The target is a DUF2141 domain-containing protein from Bacteroidota, and the binder is a nanobody, a single antibody domain of 125 residues. Every structure and every outcome below comes from computation, not from a laboratory measurement, so whether any of these designs really binds is unknown. Residues are numbered sequentially along each chain.

Target sequence: MTSIKTTYNKNSKTLLLSFVILFFSFFSYAQESNTYNVTVTINNVKNSNGVVLLGLHNNTTFMKTKALKNVKSKIEDNKIHITFKDVKPGDYAIMAVHDENENNRMDFDSSGMPKESYGMSNNPMSYGPPQYGDAKFTVTDKDLKLNIRF

Starting design, the first incumbent: QVQLVESGGGSVQAGGSLRLSCAASGYTSRLVRWGWFRQAPGKEREGVAALRVRGGTTYYADSVKGRFTVSLDNAKNTVYLQMNSLKPEDTALYYCAAIVMTFNEDTPAKFTTYWGQGTQVTVSA

Modelled complex:
Amino acid sequence: MTSIKTTYNKNSKTLLLSFVILFFSFFSYAQESNTYNVTVTINNVKNSNGVVLLGLHNNTTFMKTKALKNVKSKIEDNKIHITFKDVKPGDYAIMAVHDENENNRMDFDSSGMPKESYGMSNNPMSYGPPQYGDAKFTVTDKDLKLNIRF
Amino acid sequence: QVQLVESGGGSVQAGGSLRLSCAASGYTSRLVRWGWFRQAPGKEREGVAALRVRGGTTYYADSVKGRFTVSLDNAKNTVYLQMNSLKPEDTALYYCAAIVMTFNEDTPAKFTTYWGQGTQVTVSA
């Protein structure tokens, strides 16, 4: 009687601990699944030729290396509307470039000057090159809608 | 490589005008922005005016707004700074800056700034 009771209590505590561990693992997994959409509009594309290339960056990739996410948008009526899906909470910057001939290279007008437009999140006014801190925005707990101007 | 040559600096009396020029040569096909900067003795370099090549959007420091005008001649790869109603505090070494953008599908846009050697503007009382 006492030995069976002691053994039974040991097994019950082991089973309860196992359920608690599985329960915590389930909650940890559920918490990691929250992501948000970042939707970008640009309403002043010069023309509807080619595509707009957009890169979602953080502080380590901005103007240094490949973006965390890249999207390519078709152009309709000189505008774009496109979404970065599955964005985790954090700080980011977006760079956008109009690639008029879809060759990932600068185009030229008849005067030899470049025709490519660029823009970035927050539309900063700057005398110098783009800075991450000026373009930075934060994803927290909801989807975002951003307007970028070329 | 892009080379920038400024000209048009000099000495004028307060209330006078000067027009600075900055001509770009070399591989200029990727210029996306021009800027004018200045540095007075003992001060940090500051932005004065800027212009986006596409669309022609201009930016001005508050200290020069209404007095200075930046403009671009696309055919000559030359940017101008028209300086009117000059004041002694406008005395500085003026630098032209050209900003080049590159991109490809694997590398996000990169920006490189090229600087001129500067041209002196002196405004006497």
């Amino acid at each position: 009687m006492t030995s069976i009771k002691t053994t039974y209590n040991k097994n019950s505590k082991t089973l309860l601990l196992s359920f608690v561990i599985l329960f915590f693992s389930f909650f940890s997994y559920a918490q990691e699944s929250n992501t948000y959409n970042v939707t970008v509009t640009i309403n002043n594309v010069k023309n509807s030729n080619g595509v707009v290339l957009l890169g979602l960056h953080n502080n380590t990739t901005f103007m240094k290396t490949k973006a965390l996410k890249n999207v390519k948008s078709k152009i309709e009526d000189n505008k774009i509307h496109i979404t970065f899906k599955d964005v985790k909470p954090g700080d980011y910057a977006i760079m956008a470039v109009h690639d008029e001939n879809e060759n990932n290279r600068m185009d030229f007008d008849s005067s030899g000057m470049p025709k490519e437009s660029y823009g970035m999140s927050n539309n900063p006014m700057s005398y110098g090159p783009p800075q991450y801190g000026d373009a930075k925005f934060t994803v927290t707990d909801k989807d975002l809608k951003l307007n970028i101007r070329f | 490589q892009v080379q920038l040559v400024e000209s048009g600096g000099g000495s004028v009396q307060a209330g006078g005008s000067l027009r600075l020029s900055c001509a770009a040569s070399g591989y200029t096909s990727r210029l996306v922005r021009w800027g004018w900067f200045r540095q007075a003795p003992g001060k940090e370099r500051e932005g004065v005016a800027a212009l986006r090549v596409r669309g022609g959007t201009t930016y001005y420091a508050d200290s020069v707004k209404g007095r200075f005008t930046v403009s671009l001649d696309n055919a000559k790869n030359t940017v101008y700074l028209q300086m009117n109603s000059l004041k002694p505090e406008d005395t500085a070494l003026y630098y032209c800056a050209a900003i080049v953008m590159t991109f490809n599908e694997d590398t996000p846009a990169k920006f490189t700034t090229y600087w001129g050697q500067g041209t002196q503007v002196t405004v006497s009382a």

In the starting model all three CDRs of the binder meet the target, and CDR3 covers the most varied ground. Its Phe103 lies against the target's Leu53, Val97, Asp99, Asn104 and Glu116, while Phe111 sits among Met63, Met95, Tyr118 and Pro130. In CDR1, the binder's Val32 rests on the target's Tyr118, and Arg33 hydrogen-bonds to Tyr118 and to the backbone of Ser126. In CDR2, Arg52 hydrogen-bonds to the backbone of Tyr118, and Arg54 reaches Lys115 and Ser117 but lies close to Lys46, a like charge. The framework helps too: the backbones of Tyr60 and Ala61 hydrogen-bond to the target's Tyr127. The surface is thus a mixture of greasy patches and charged residues, and each mutation tests one or more of these contacts.

## Trial 1: Val32 to Ala

This mutation trims a CDR1 side chain of the binder. In the incumbent, Val32 packs against the target's Tyr118.

The variant is inferior by the score, by a plain margin, and the incumbent stays. The model gives no reliable placement for Ala32, so its new contacts cannot be read. A likely reason is size: alanine offers less surface to the Tyr118 ring than valine does.

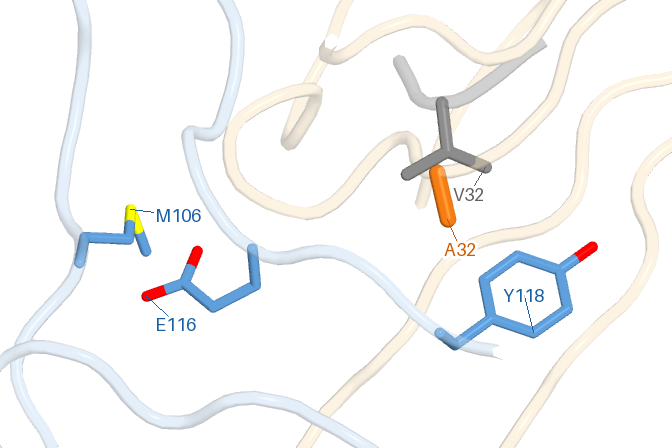
Close-up of Val32 to Ala in the binder, with the old side chain in gray, the new one in orange and target residues Met106, Glu116 and Tyr118 in blue. Here and below, any dashes link polar atoms that lie close in one sampled model; only those that persist from model to model count as bonds in the text.

## Trial 2: Phe103 to Leu

Here a large aromatic residue in CDR3 becomes a smaller, aliphatic one. Phe103 touches the target's Leu53, Val97, Asp99, Asn104 and Glu116.

Predicted affinity increases by a large margin, and Leu103 is carried forward in the new incumbent. Leu103 keeps Val97, Asn104 and Glu116, gives up Leu53 and Asp99, and picks up Arg105 and Met106. Elsewhere in CDR3, Asp106 now forms a backbone-to-backbone hydrogen bond with the target's Ala67, and the backbone of Thr107 hydrogen-bonds to His57. Arg54 also packs on Lys115, while Pro108 loses Thr65. Perhaps the smaller side chain lets CDR3 settle closer to the target.

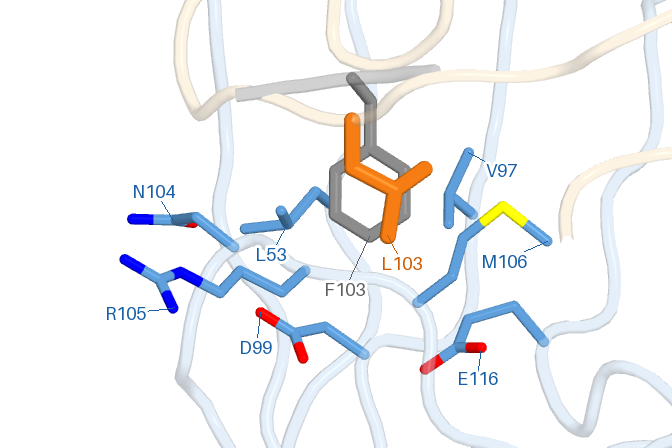
Close-up of Phe103 to Leu in the binder, with target residues Leu53, Val97, Asp99, Asn104, Arg105, Met106 and Glu116.

## Trial 3: Val32 to Ala

The mutation from the first trial is repeated, now on the incumbent with Leu103. In this setting Val32 touches the target's Pro114 as well as Tyr118.

The variant is predicted to bind much worse, and the incumbent is unchanged. Again Ala32 has no dependable modelled position. The loss of nonpolar surface is still the simplest inference, and here there are two neighbors to lose rather than one.

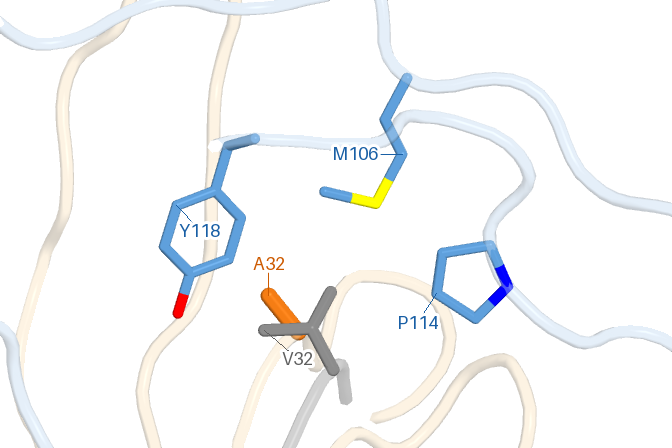
Close-up of Val32 to Ala in the binder, with target residues Met106, Pro114 and Tyr118.

## Trial 4: Val32 to Ala, Arg52 to Lys, Gly55 to Ser

Three mutations arrive together. Val32 packs on the target's Pro114 and Tyr118. Arg52, in CDR2, packs on Tyr118 and hydrogen-bonds to its backbone through its side chain. Gly55, also in CDR2, has no steady contact with the target.

The combination is computed to be strongly unfavorable, so none of it is kept. None of the three new residues is placed with confidence. Val32 to Ala is already unfavorable by itself on this incumbent, which may account for much of the result; what the two CDR2 mutations add cannot be separated.

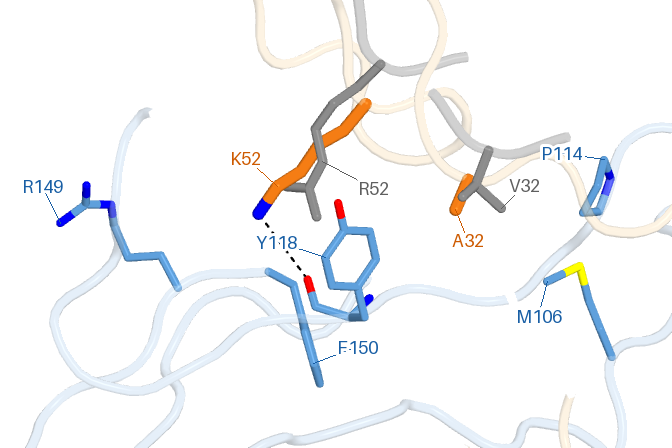
Close-up of Arg52 to Lys and Val32 to Ala in the binder, with target residues Met106, Pro114, Tyr118, Arg149 and Phe150.

## Trial 5: Met101 to Leu

Met101 is a CDR3 residue of the binder that packs on the target's Met106 and Tyr118. Leucine is also hydrophobic and of similar size, but branched where methionine is a long, flexible chain.

By the score, this exchange is far inferior, and Met101 remains. No trustworthy contacts are modelled for Leu101. The difference in shape may matter, since hydrophobicity hardly changes.

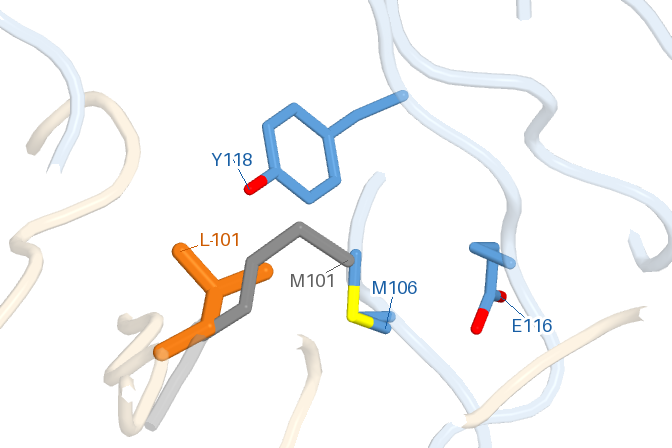
Close-up of Met101 to Leu in the binder, with target residues Met106, Glu116 and Tyr118.

## Trial 6: Ser29 to Trp, Asn104 to Thr, Pro108 to Tyr

One mutation falls in CDR1 and two in CDR3. Ser29 packs on the target's Phe108. Asn104 makes only slight contact with the target's Leu53 and Asn104. Pro108 is better buried, against Leu53, Leu54, Met95 and Val97.

Predicted affinity decreases sharply, and the incumbent holds. The model settles none of the three new side chains. One possible factor is the bulk of tyrosine where compact Pro108 had fitted, but the trial cannot assign the blame.

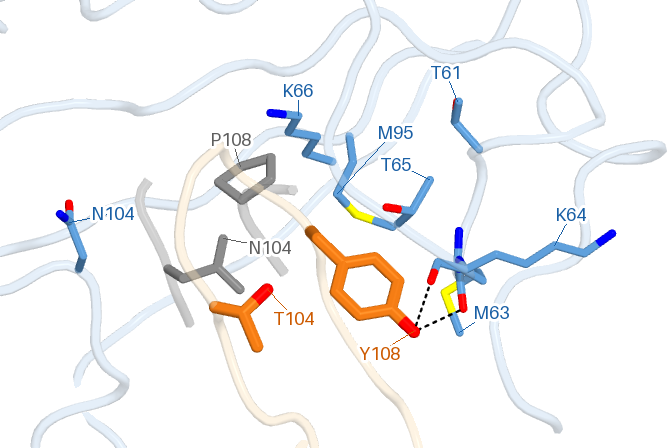
Close-up of Pro108 to Tyr and Asn104 to Thr in the binder, with target residues Thr61, Met63, Lys64, Thr65, Lys66, Met95 and Asn104.

## Trial 7: Arg30 to Gln, Tyr59 to Phe, Pro108 to Phe

Arg30, in CDR1, grazes the target's Phe108. Tyr59, in CDR2, packs on Met125. Pro108 again holds its place against Leu53, Leu54, Met95 and Val97.

The variant is far inferior by the score and is dropped. Phe59 keeps Met125, and Gln30 merely brushes Pro114, but Phe108 of the binder has no steady contact with the target at all. Other contacts go as well: Arg33 to the backbone of Gly128, Arg52 against Tyr118, and the Thr107 backbone to His57. The larger ring at position 108 may not fit where proline did, though the three mutations are not tested separately.

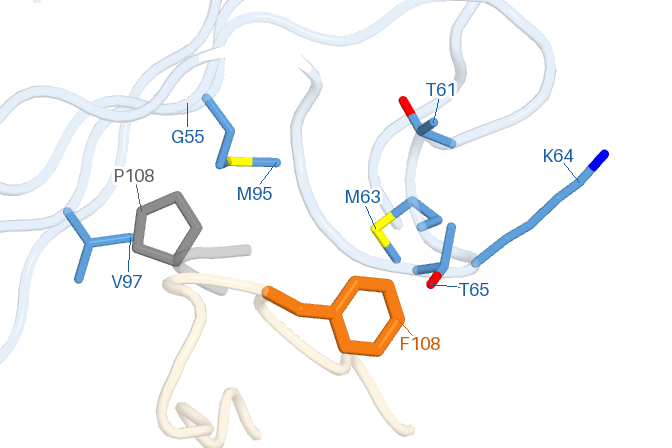
Close-up of Pro108 to Phe in the binder, with target residues Gly55, Thr61, Met63, Lys64, Thr65, Met95 and Val97.

## Trial 8: Arg30 to Lys, Val53 to Glu, Asn104 to Val

Arg30 still only grazes the target's Phe108, and Asn104 has its slight contact with Leu53 and Asn104. Val53, in CDR2, packs on the target's Met113.

The set is predicted to bind much worse, and the incumbent remains in place. No new side chain has a reliable position. Putting a negative charge beside nonpolar Met113 is a plausible cost, but the other two mutations may contribute.

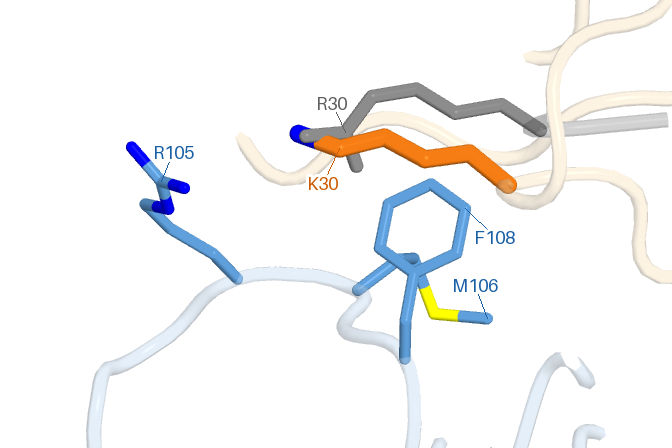
Close-up of Arg30 to Lys in the binder, with target residues Arg105, Met106 and Phe108.

## Trial 9: Ser29 to Phe, Arg33 to Leu, Asn104 to Ser

Ser29 packs on the target's Phe108. Arg33 hydrogen-bonds to Ser126 and to the backbone of Gly128. Asn104 lightly meets Leu53 and Asn104 of the target.

This combination is computed to be favorable, by a plain margin, and all three mutations enter the new incumbent. Phe29 stays on Phe108, now offering an aromatic ring to another. Leu33 exchanges the hydrogen bonds for packing on Gly128, and Ser104 keeps a faint touch on the target's Asn104. Nearby, Leu103 gains Asp99 and loses Glu116. The added nonpolar surface in CDR1 may help, but the gain belongs to the set, not to any one member.

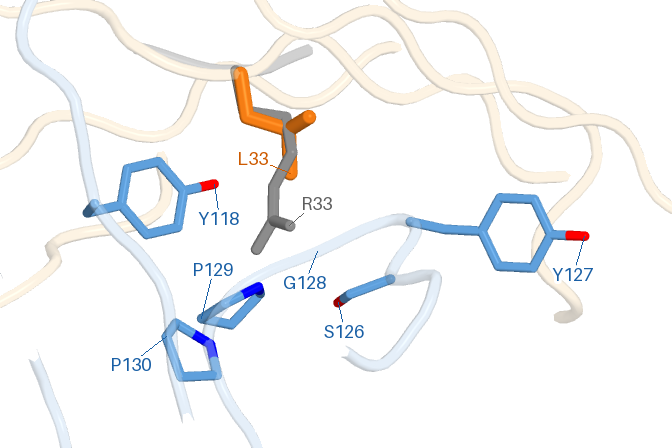
Close-up of Arg33 to Leu in the binder, with target residues Tyr118, Ser126, Tyr127, Gly128, Pro129 and Pro130.

## Trial 10: Ser104 to Thr, Asp106 to Glu, Phe111 to Tyr

All three mutations are in CDR3. Ser104 lightly touches the target's Asn104. Asp106 packs on Lys66 and shares a backbone-to-backbone hydrogen bond with Ala67. Phe111 sits among Met63, Met95, Tyr118 and Pro130.

The result is far inferior by the score, and the incumbent survives. None of the replacements is confidently placed. Tyrosine would bring a polar hydroxyl into largely nonpolar surroundings, which is a possible cost among three untested separately.

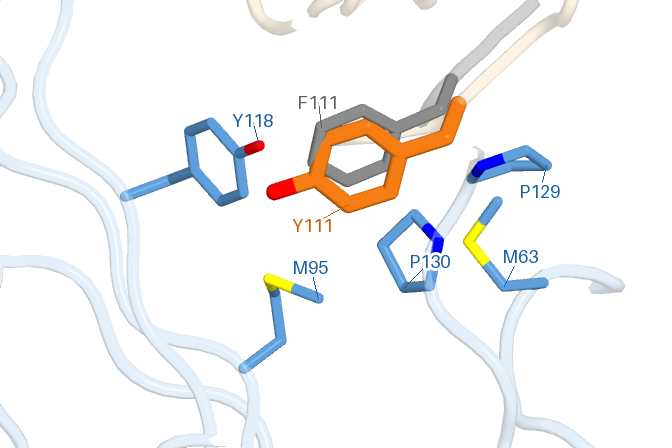
Close-up of Phe111 to Tyr in the binder, laid onto the earlier design's pose, with target residues Met63, Met95, Tyr118, Pro129 and Pro130.

## Trial 11: Val32 to Ile

Position 32 is tested in the other direction, with a slightly larger side chain. In the current incumbent, Val32 packs on the target's Tyr118.

Predicted affinity decreases by a large margin, and valine stays. Ile32 has no clear modelled contacts. Since smaller alanine also does worse, valine's size may be close to what this spot accepts.

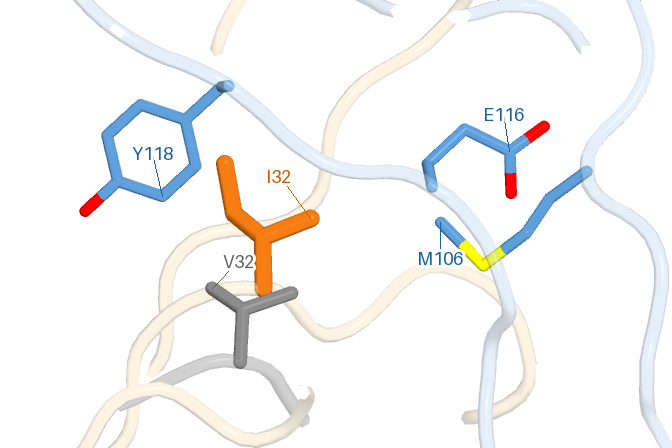
Close-up of Val32 to Ile in the binder, with target residues Met106, Glu116 and Tyr118.

## Trial 12: Phe29 to Ser, Arg30 to Ser, Glu105 to Ile

Phe29 packs on the target's Phe108, and Arg30 on Met106. Glu105, in CDR3, forms a salt bridge with Lys72 and packs on Asn104 of the target.

The triple mutant is computed to be strongly unfavorable and is not kept. No reliable pose is given for the new residues. Uncharged isoleucine cannot form the salt bridge with Lys72, a probable loss, although the CDR1 changes may matter as well.

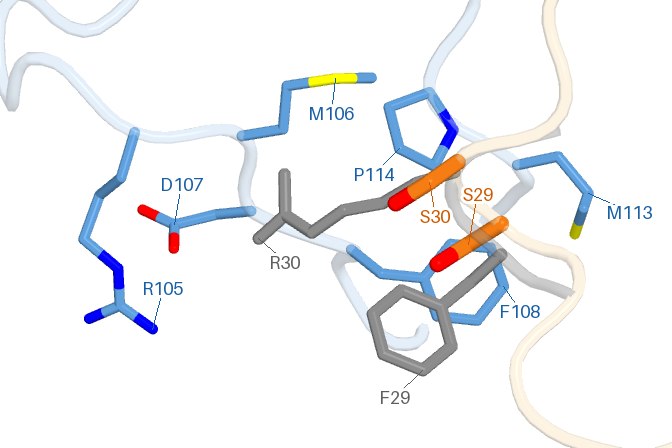
Close-up of Arg30 to Ser and Phe29 to Ser in the binder, laid onto the earlier design's pose, with target residues Arg105, Met106, Asp107, Phe108, Met113 and Pro114.

## Trial 13: Val32 to Asn, Glu105 to Ser, Thr107 to Tyr

Val32 packs on the target's Tyr118. Glu105 has its salt bridge with Lys72 and its packing on Asn104. The backbone of Thr107 hydrogen-bonds to His57.

This variant is predicted to bind much worse, so the incumbent is retained. The model is unsure of all three new side chains. Serine, like isoleucine before it, has no charge to offer Lys72; that fits the outcome without proving its cause.

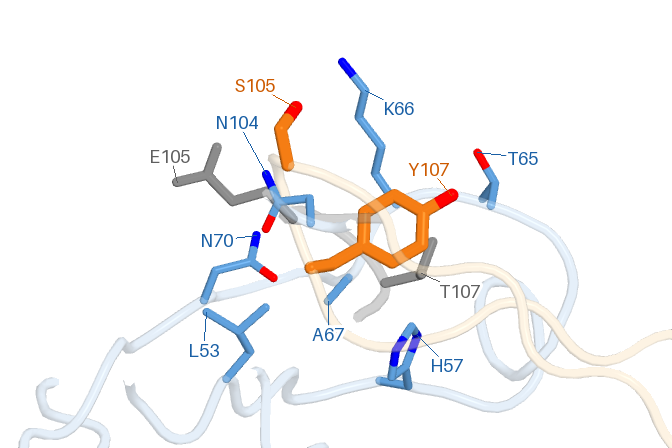
Close-up of Thr107 to Tyr and Glu105 to Ser in the binder, with target residues Leu53, His57, Thr65, Lys66, Ala67, Asn70 and Asn104.

## Trial 14: Ile99 to Phe, Leu103 to Phe, Thr107 to Asp

Ile99, in CDR3, packs on the target's Gly128. Leu103 lies against Val97, Asp99, Asn104, Arg105 and Met106. The Thr107 backbone hydrogen-bonds to His57.

By the score, the variant is far inferior, and none of it is carried forward. Yet Phe99 adds Pro129, and Phe103 keeps all of leucine's contacts while adding Leu53 and Glu116. Against that, Asp107 loses the bond to His57 and only skims Lys66, Arg30 leaves Met106, and Pro108 leaves Met95 and Val97. Those losses may outweigh the gains: a longer contact list is not in itself a better interface.

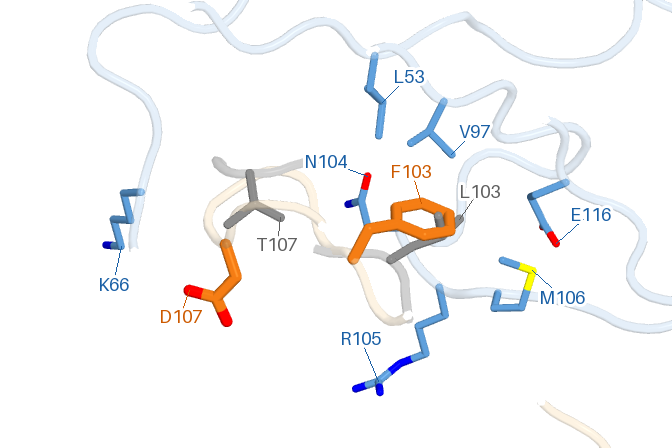
Close-up of Leu103 to Phe and Thr107 to Asp in the binder, with target residues Leu53, Lys66, Val97, Asn104, Arg105, Met106 and Glu116.

## Trial 15: Met101 to Leu

The exchange at position 101 is repeated on the current incumbent, where Met101 packs on the target's Met106 and Tyr118.

It is again predicted to bind much worse, and methionine stays. This time Leu101 is placed, against Val97 and Glu116. Arg30 gains salt bridges with Asp99 and Glu116 but leaves Met106, while Phe29 loses Phe108 and Arg54 loses Lys115. The contacts alone do not settle why the new salt bridges fail to compensate.

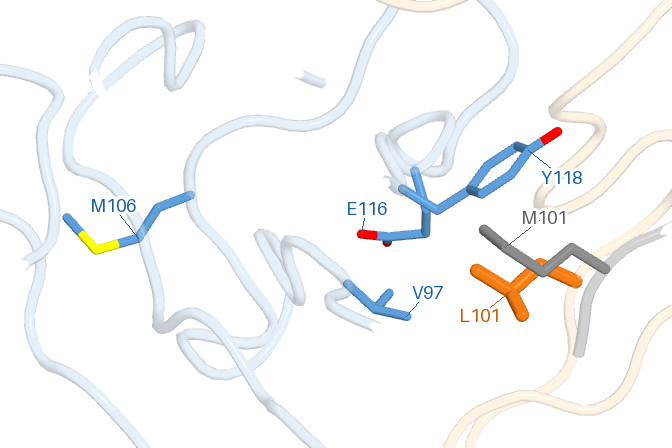
Close-up of Met101 to Leu in the binder, with target residues Val97, Met106, Glu116 and Tyr118.

## The best design and what the target wants

The overall best is the incumbent from Trial 9, which carries Phe29, Leu33, Leu103 and Ser104. It is far superior to the starting design by the score, though its modelled interface is only moderately confident.

Final design: QVQLVESGGGSVQAGGSLRLSCAASGYTFRLVLWGWFRQAPGKEREGVAALRVRGGTTYYADSVKGRFTVSLDNAKNTVYLQMNSLKPEDTALYYCAAIVMTLSEDTPAKFTTYWGQGTQVTVSA

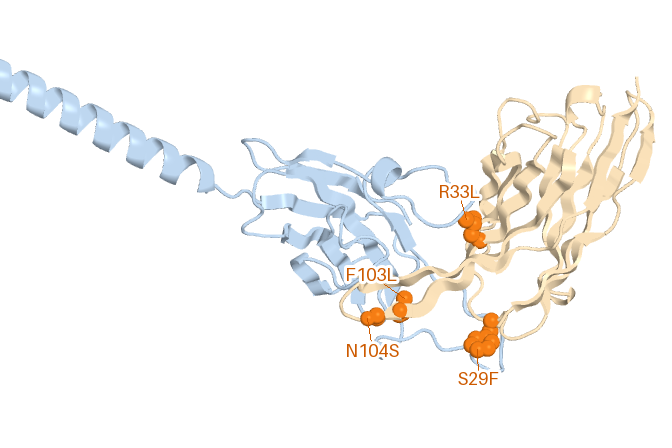
The whole final complex, with the target in pale blue, the binder in pale orange, and the side chains that differ from the start as orange spheres.

The predictions favor a binder that meets the target's Tyr118 and Met106 with closely fitted hydrophobic side chains. Position 32 wants valine: alanine and isoleucine each do worse alone. Position 101 wants methionine, since leucine fails alone on two incumbents. At position 103, leucine is clearly better than phenylalanine in the starting design; the later return to phenylalanine also fares badly, but in company.

Other lessons are more tentative, because the mutations came in groups. Compact Pro108 seems suited to the patch of Leu53, Leu54, Met95 and Val97, where both aromatic replacements sit in failing sets. Glu105 is worth keeping opposite Lys72, and Phe111 among its nonpolar neighbors. Phe29 and Leu33 belong to a favorable set, but their separate worth is unknown. What the predictions advise against is resizing Val32, replacing Met101 with leucine, or trusting added contacts alone as a sign of better binding.